Minibinder design against a bacterial ATP-binding protein

The starting design is a 93-residue minibinder that lays its fourth strand alongside a strand of the target, a bacterial ATP-binding protein. All structures and binding effects here are predicted from modelled interfaces, and none is measured.

Target: MTTKKSSTKTDSSCEVRISISDLSREVELEVALSKSDVLALVNSAINSGSALILDDVKGRQVIIPAAKIAFVEIGDPTARKVGFGSL

Starting design: GPYKYTLRIEYYREKNGEPEVEVIDLRLTDEEYERLRRFMRLARRRVAKRPAGPKKYRIVIEVGDDPEISQLILFLTEEEAEEMLREILEALQ

Folding the sequences together gives this model.
Amino acid sequence: MTTKKSSTKTDSSCEVRISISDLSREVELEVALSKSDVLALVNSAINSGSALILDDVKGRQVIIPAAKIAFVEIGDPTARKVGFGSL
Amino acid sequence: GPYKYTLRIEYYREKNGEPEVEVIDLRLTDEEYERLRRFMRLARRRVAKRPAGPKKYRIVIEVGDDPEISQLILFLTEEEAEEMLREILEALQ
Repeated sequence: MTTKKSSTKTDSSCEVRISISDLSREVELEVALSKSDVLALVNSAINSGSALILDDVKGRQVIIPAAKIAFVEIGDPTARKVGFGSL
Repeated sequence: GPYKYTLRIEYYREKNGEPEVEVIDLRLTDEEYERLRRFMRLARRRVAKRPAGPKKYRIVIEVGDDPEISQLILFLTEEEAEEMLREILEALQ
């Protein structure tokens, strides 16, 4: 992604849920990236066989080896009915 | 109109060393969308229970009512991906 974006009026954040193979738990975090930016990072990690690295809005970094990822869901940070993670 | 939701499915695979993607674009009624949501909740649980390992196939599912789009990326073996794509399409019927 080569887009330089410094928007002060639009919230460029999203919620990311990552399911890790062999575990019964998901990693959930909010990141200060657009949904398209997160998708690009996920695709890059998978294509290169490297780790997915995400920084949450509270300053924690999450590092997950690509081979350990079962699925990733990317959505809005509010509790909306769009998507598949919550019913 | 009765087709409020958009659905885009991108099926990524590697065949004979070459990348290949198939794209399916659909519009869904509220009922079709709810069927997809119910199916995908169960399918996510199934996928999450599979062992870790190299998963060469991806299915990217984008669904929503613009601008509220949710994206789900499933990482699967070849057999899992073929079955999953078939099941997704059947859930919409």

Binder Q71, I73 and F75 form backbone hydrogen bonds with target I74, V72 and A70, respectively. The I73 and F75 side chains also cover a helical patch made of target L39, V42 and I46. The binder's first helix helps enclose F84 in the target's tail, and binder R44 forms salt bridges with target E26 and E73. Each step is compared with the baseline, the best design so far, and every replacement is in the binder.

1. The R41M variant is predicted to bind less well than the baseline. In the first helix, R41 rests against target L87. Methionine could plausibly do the same, but the variant cannot be placed reliably, so the cause is unclear.

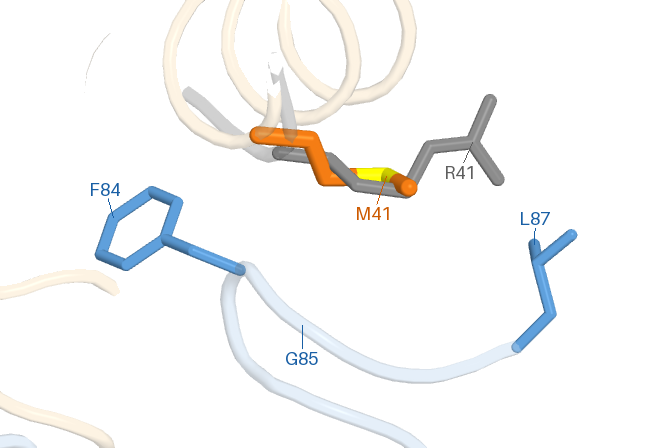
R41M near target F84, G85 and L87, with the old side chain gray, the new one orange and target residues blue. Each close-up shows one of several predicted models, with close polar atoms joined by dashes; only those that persist from model to model count as bonds in the text.

2. A48Y with I73W hurts predicted binding. Helix residue A48 grazes target S19 through D22, while strand residue I73 fits against target L39, V42 and V72. No dependable complex emerges. Crowding by the larger rings is plausible, but neither replacement can be blamed alone.

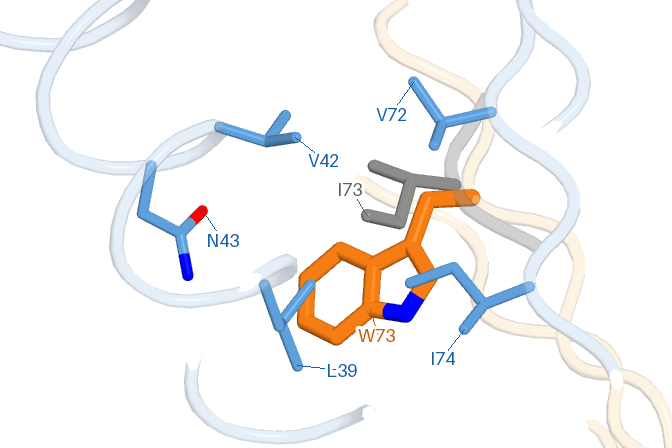
I73W with target L39, V42, N43, V72 and I74.

3. With P67L, the binder is expected to bind about as strongly as the baseline. This loop position trades a glancing contact with target K35 for one with D76. Elsewhere, new packing on target V82 may offset a lost hydrogen bond to K35 and lost packing on V42. Proline stays.

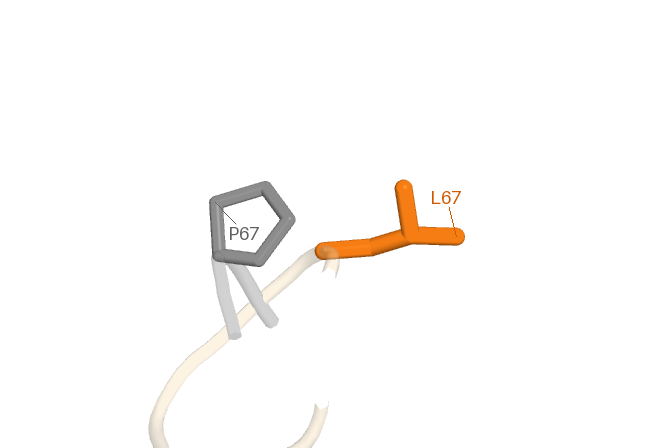
P67L, with the old binder laid onto the new pose and no target residue close enough to draw.

4. E62M leaves predicted affinity about the same. This third-strand glutamate has no consistent target partner, and methionine only brushes target L39, apparently too lightly to matter. It is not kept.

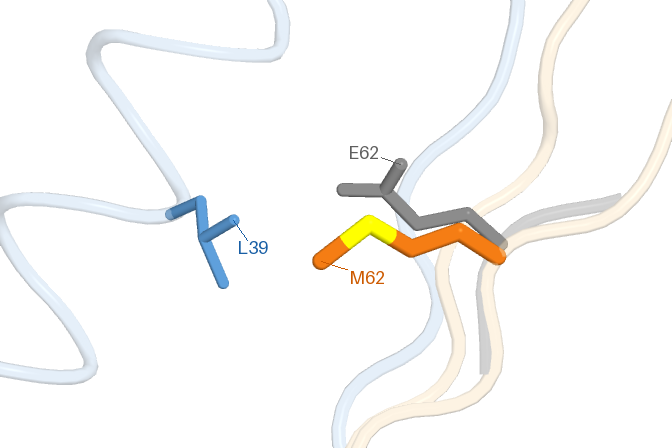
E62M beside target L39.

5. Set against the baseline, R37I with E62A is inferior in modelled binding. Helix residue R37 hydrogen-bonds to the backbone of target G83 and lies against F84 and L87, whereas binder E62 has no regular contact. Isoleucine's side chain cannot make that bond, which suggests a cause, but the replacements come together and give no reliable pose.

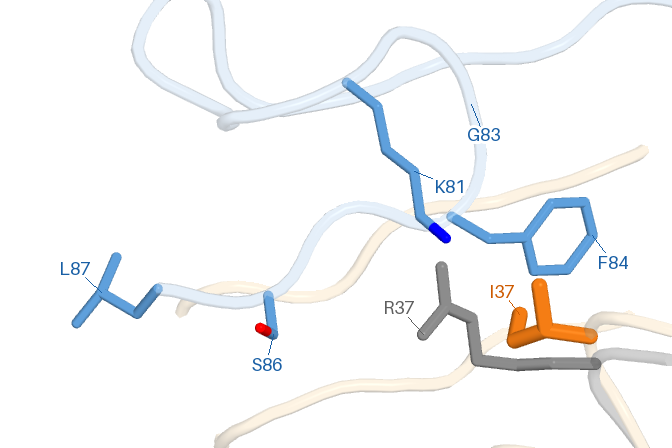
R37I near target G83, F84 and L87.

6. Y57P with E68S greatly helps predicted binding. In a loop, P57 reaches target I46, where tyrosine had no lasting contact. On the fourth strand, E68 had a salt bridge to target R80 but sat near the negative charge of target D76. Serine gives up both and nestles against target V82. Less repulsion, new hydrophobic contact or both could explain the gain. The pair enters the baseline.

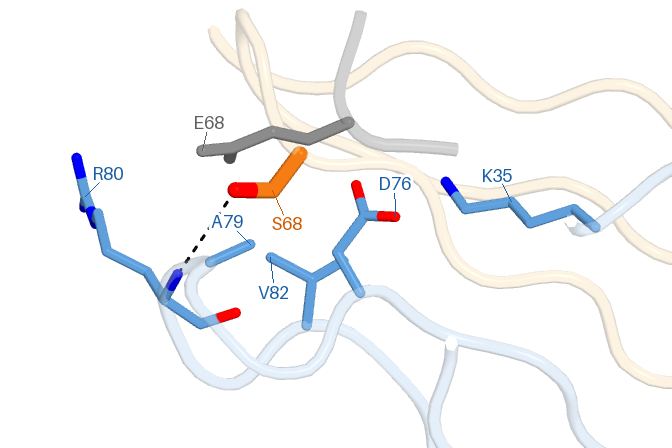
E68S with target D76, R80 and V82 nearby.

7. With A52Y and S68G, the binder is expected to bind more weakly. Loop residue A52 skims target S21, D22, A67 and K68, and tyrosine finds no stable partner. Glycine at 68 keeps only a trace of serine's contact with target V82, and binder D65 loses a salt bridge to target R80. Either replacement could be responsible, and both are dropped.

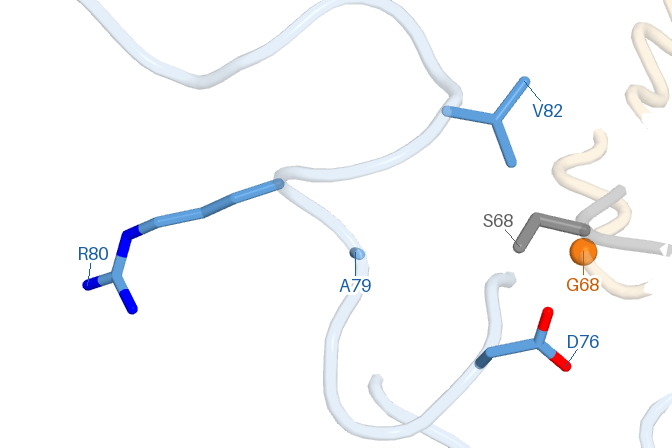
S68G among target D76, A79, R80 and V82.

8. Q71I improves predicted affinity by a wide margin. The backbone pairing with target I74 survives, and the new side chain leans on target K35. Isoleucine favors strands and suits the hydrocarbon stem of lysine, either of which may help. Binder Y5 and V63 also gain contact with target V82, and the backbone of binder I69 switches its hydrogen bond from target K35 to D76. I71 is carried forward.

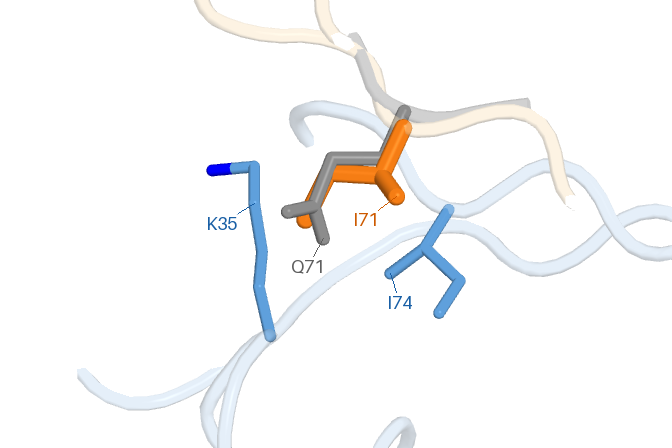
Q71I beside target K35 and I74.

9. S68G alone is inferior to the baseline in computed binding. Serine now hydrogen-bonds to target D76 and the backbone of V82, while also packing against that valine. Glycine hardly reaches either. With the replacement isolated, the result suggests that serine contributes something beyond the absence of a negative charge.

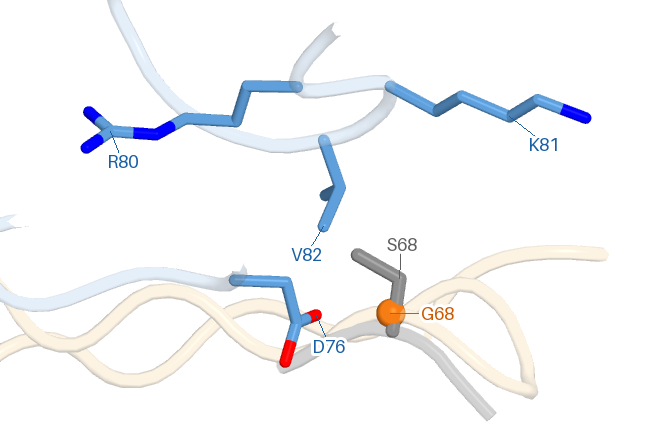
S68G with target D76, R80, K81 and V82.

10. K49L is roughly neutral for predicted binding. Neither side chain at this helix position consistently meets the target. Contacts elsewhere with target V82 and D76 lapse without evident cost, and lysine stays.

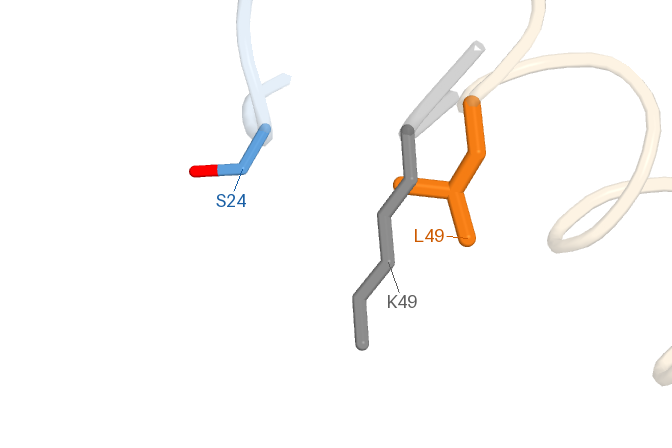
K49L and target S24.

11. With F75Q, the binder is expected to bind far more strongly. Phenylalanine on the fourth strand lay against target I46, I69 and A70. Glutamine retains the I46 contact and the backbone pairing with A70, and adds hydrogen bonds to the backbone of target A66 and I69. Its amide seems to satisfy polar groups that a ring can only cover. Binder G53, K56 and R58 also gain hydrogen bonds to target A67, N47 and N43, respectively, although some contacts with the target's tail go. Q75 joins the baseline.

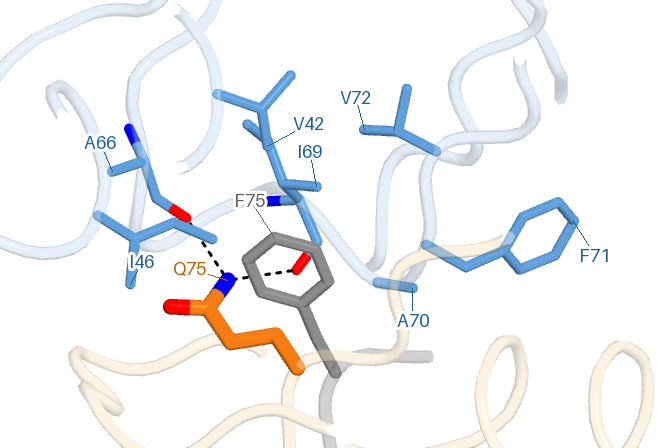
F75Q near target I46, A66, I69 and A70.

12. Y12R with I71L sharply worsens predicted affinity. First-strand position 12 only grazes target N43 before and after. Leucine at 71 keeps the backbone pairing but loses isoleucine's packing, which in this baseline spans target K35, L39 and I74. The hydrogen bonds gained by binder G53, K56 and R58 also disappear. Side-chain shape at 71 is the likelier cause, though it is not isolated.

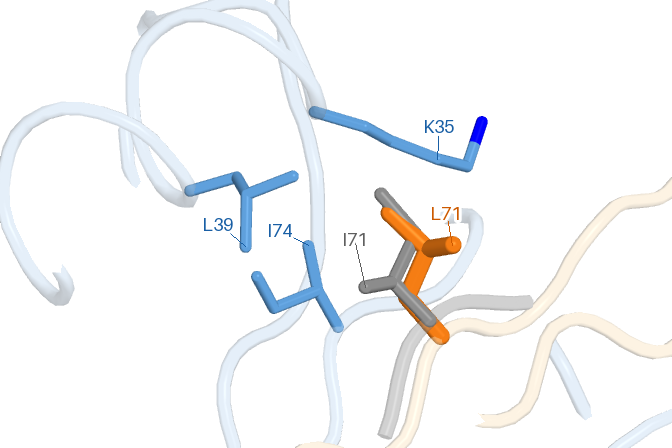
I71L with target K35, L39 and I74.

13. The Q75I variant is far inferior to the baseline in modelled binding. Isoleucine touches target I46, I69 and A70 much as phenylalanine did, but cannot make glutamine's side-chain hydrogen bonds. The same bonds from binder G53, K56 and R58 go too. Both hydrophobic residues fare much worse than glutamine, which points to the amide as the useful feature.

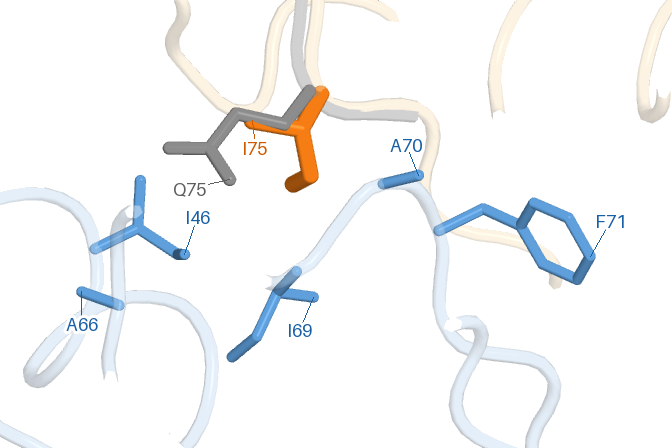
Q75I near target I46, A66, I69 and A70.

14. V60L badly hurts predicted binding. On the third strand, both residues contact target L39. However, binder G53 and K56 lose their hydrogen bonds, and binder R58 comes off target I46. The longer side chain may nudge the partners out of alignment.

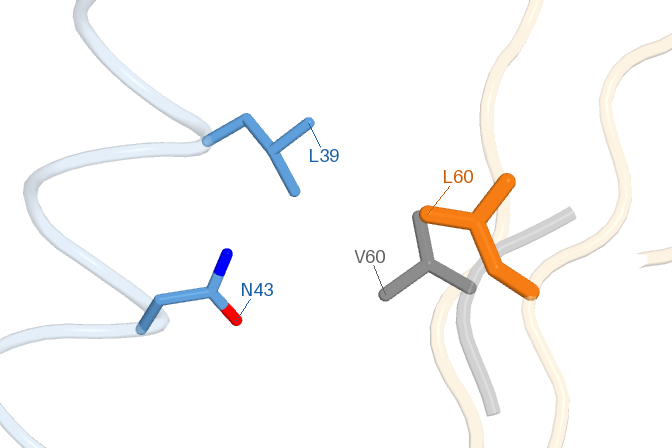
V60L beside target L39 and N43.

15. With E62Q, the binder is expected to bind about as well as the baseline. Both side chains just brush target L39. As with methionine, removing the charge here seems unimportant, and glutamate stays.

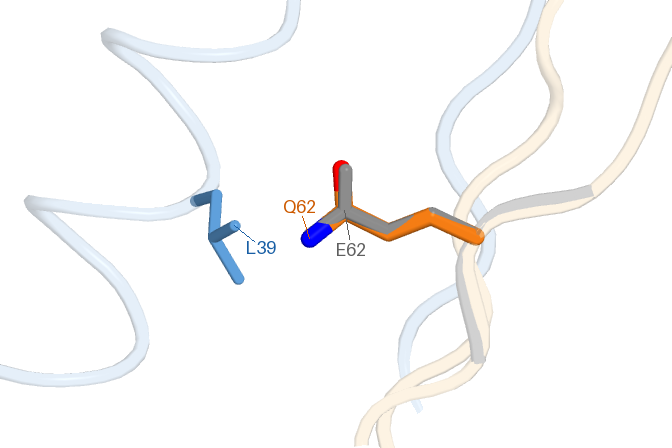
E62Q beside target L39.

16. R50L greatly lowers predicted affinity. This loop arginine has only a faint contact with target S21, and leucine has no consistent one, which hardly explains so large a drop. The G53, K56 and R58 hydrogen bonds that the binder gained in step 11 are lost, so an indirect effect on the loop's shape is possible.

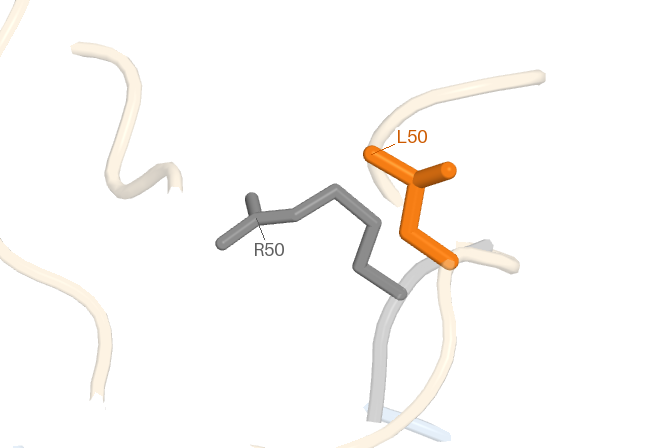
R50L, with no target residue close enough to draw.

The best design overall comes from step 11. It carries Y57P, E68S, Q71I and F75Q, has a confidently modelled interface, and is predicted to bind far better than the start.

Final design: GPYKYTLRIEYYREKNGEPEVEVIDLRLTDEEYERLRRFMRLARRRVAKRPAGPKKPRIVIEVGDDPSISILILQLTEEEAEEMLREILEALQ

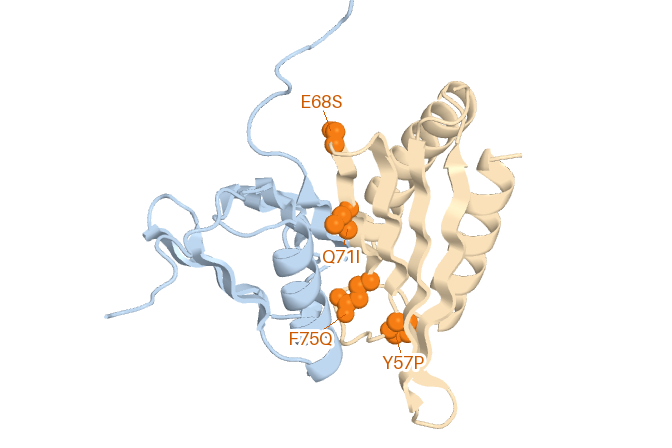
The final complex, with the target pale blue, the binder pale orange and side chains that differ from the start as orange spheres.

For this target, the predictions favor a binder strand paired with target A70, V72 and I74, with side chains matched to each stretch. On the binder, that means a small hydrogen-bonding serine at 68 near target D76, isoleucines at 71 and 73 against the patch around target L39, and glutamine at 75 to reach the backbone of target A66 and I69. Binder L72 and R44 add packing on target F71, and R44 pairs with the charge of target E73.

The models also favor a compact valine at binder position 60 and keeping R37, R41 and R50, along with the hydrogen bonds from binder G53, K56 and R58. Regaining contact with target F84 does not make up for the losses in steps 12 to 14. They argue against glycine at 68, leucine at 50 or 60, hydrophobic residues at 75 and, less certainly, glutamate at 68, leucine at 71 and large rings at 48 and 73. The replacements tried singly at binder positions 49, 62 and 67 make little predicted difference.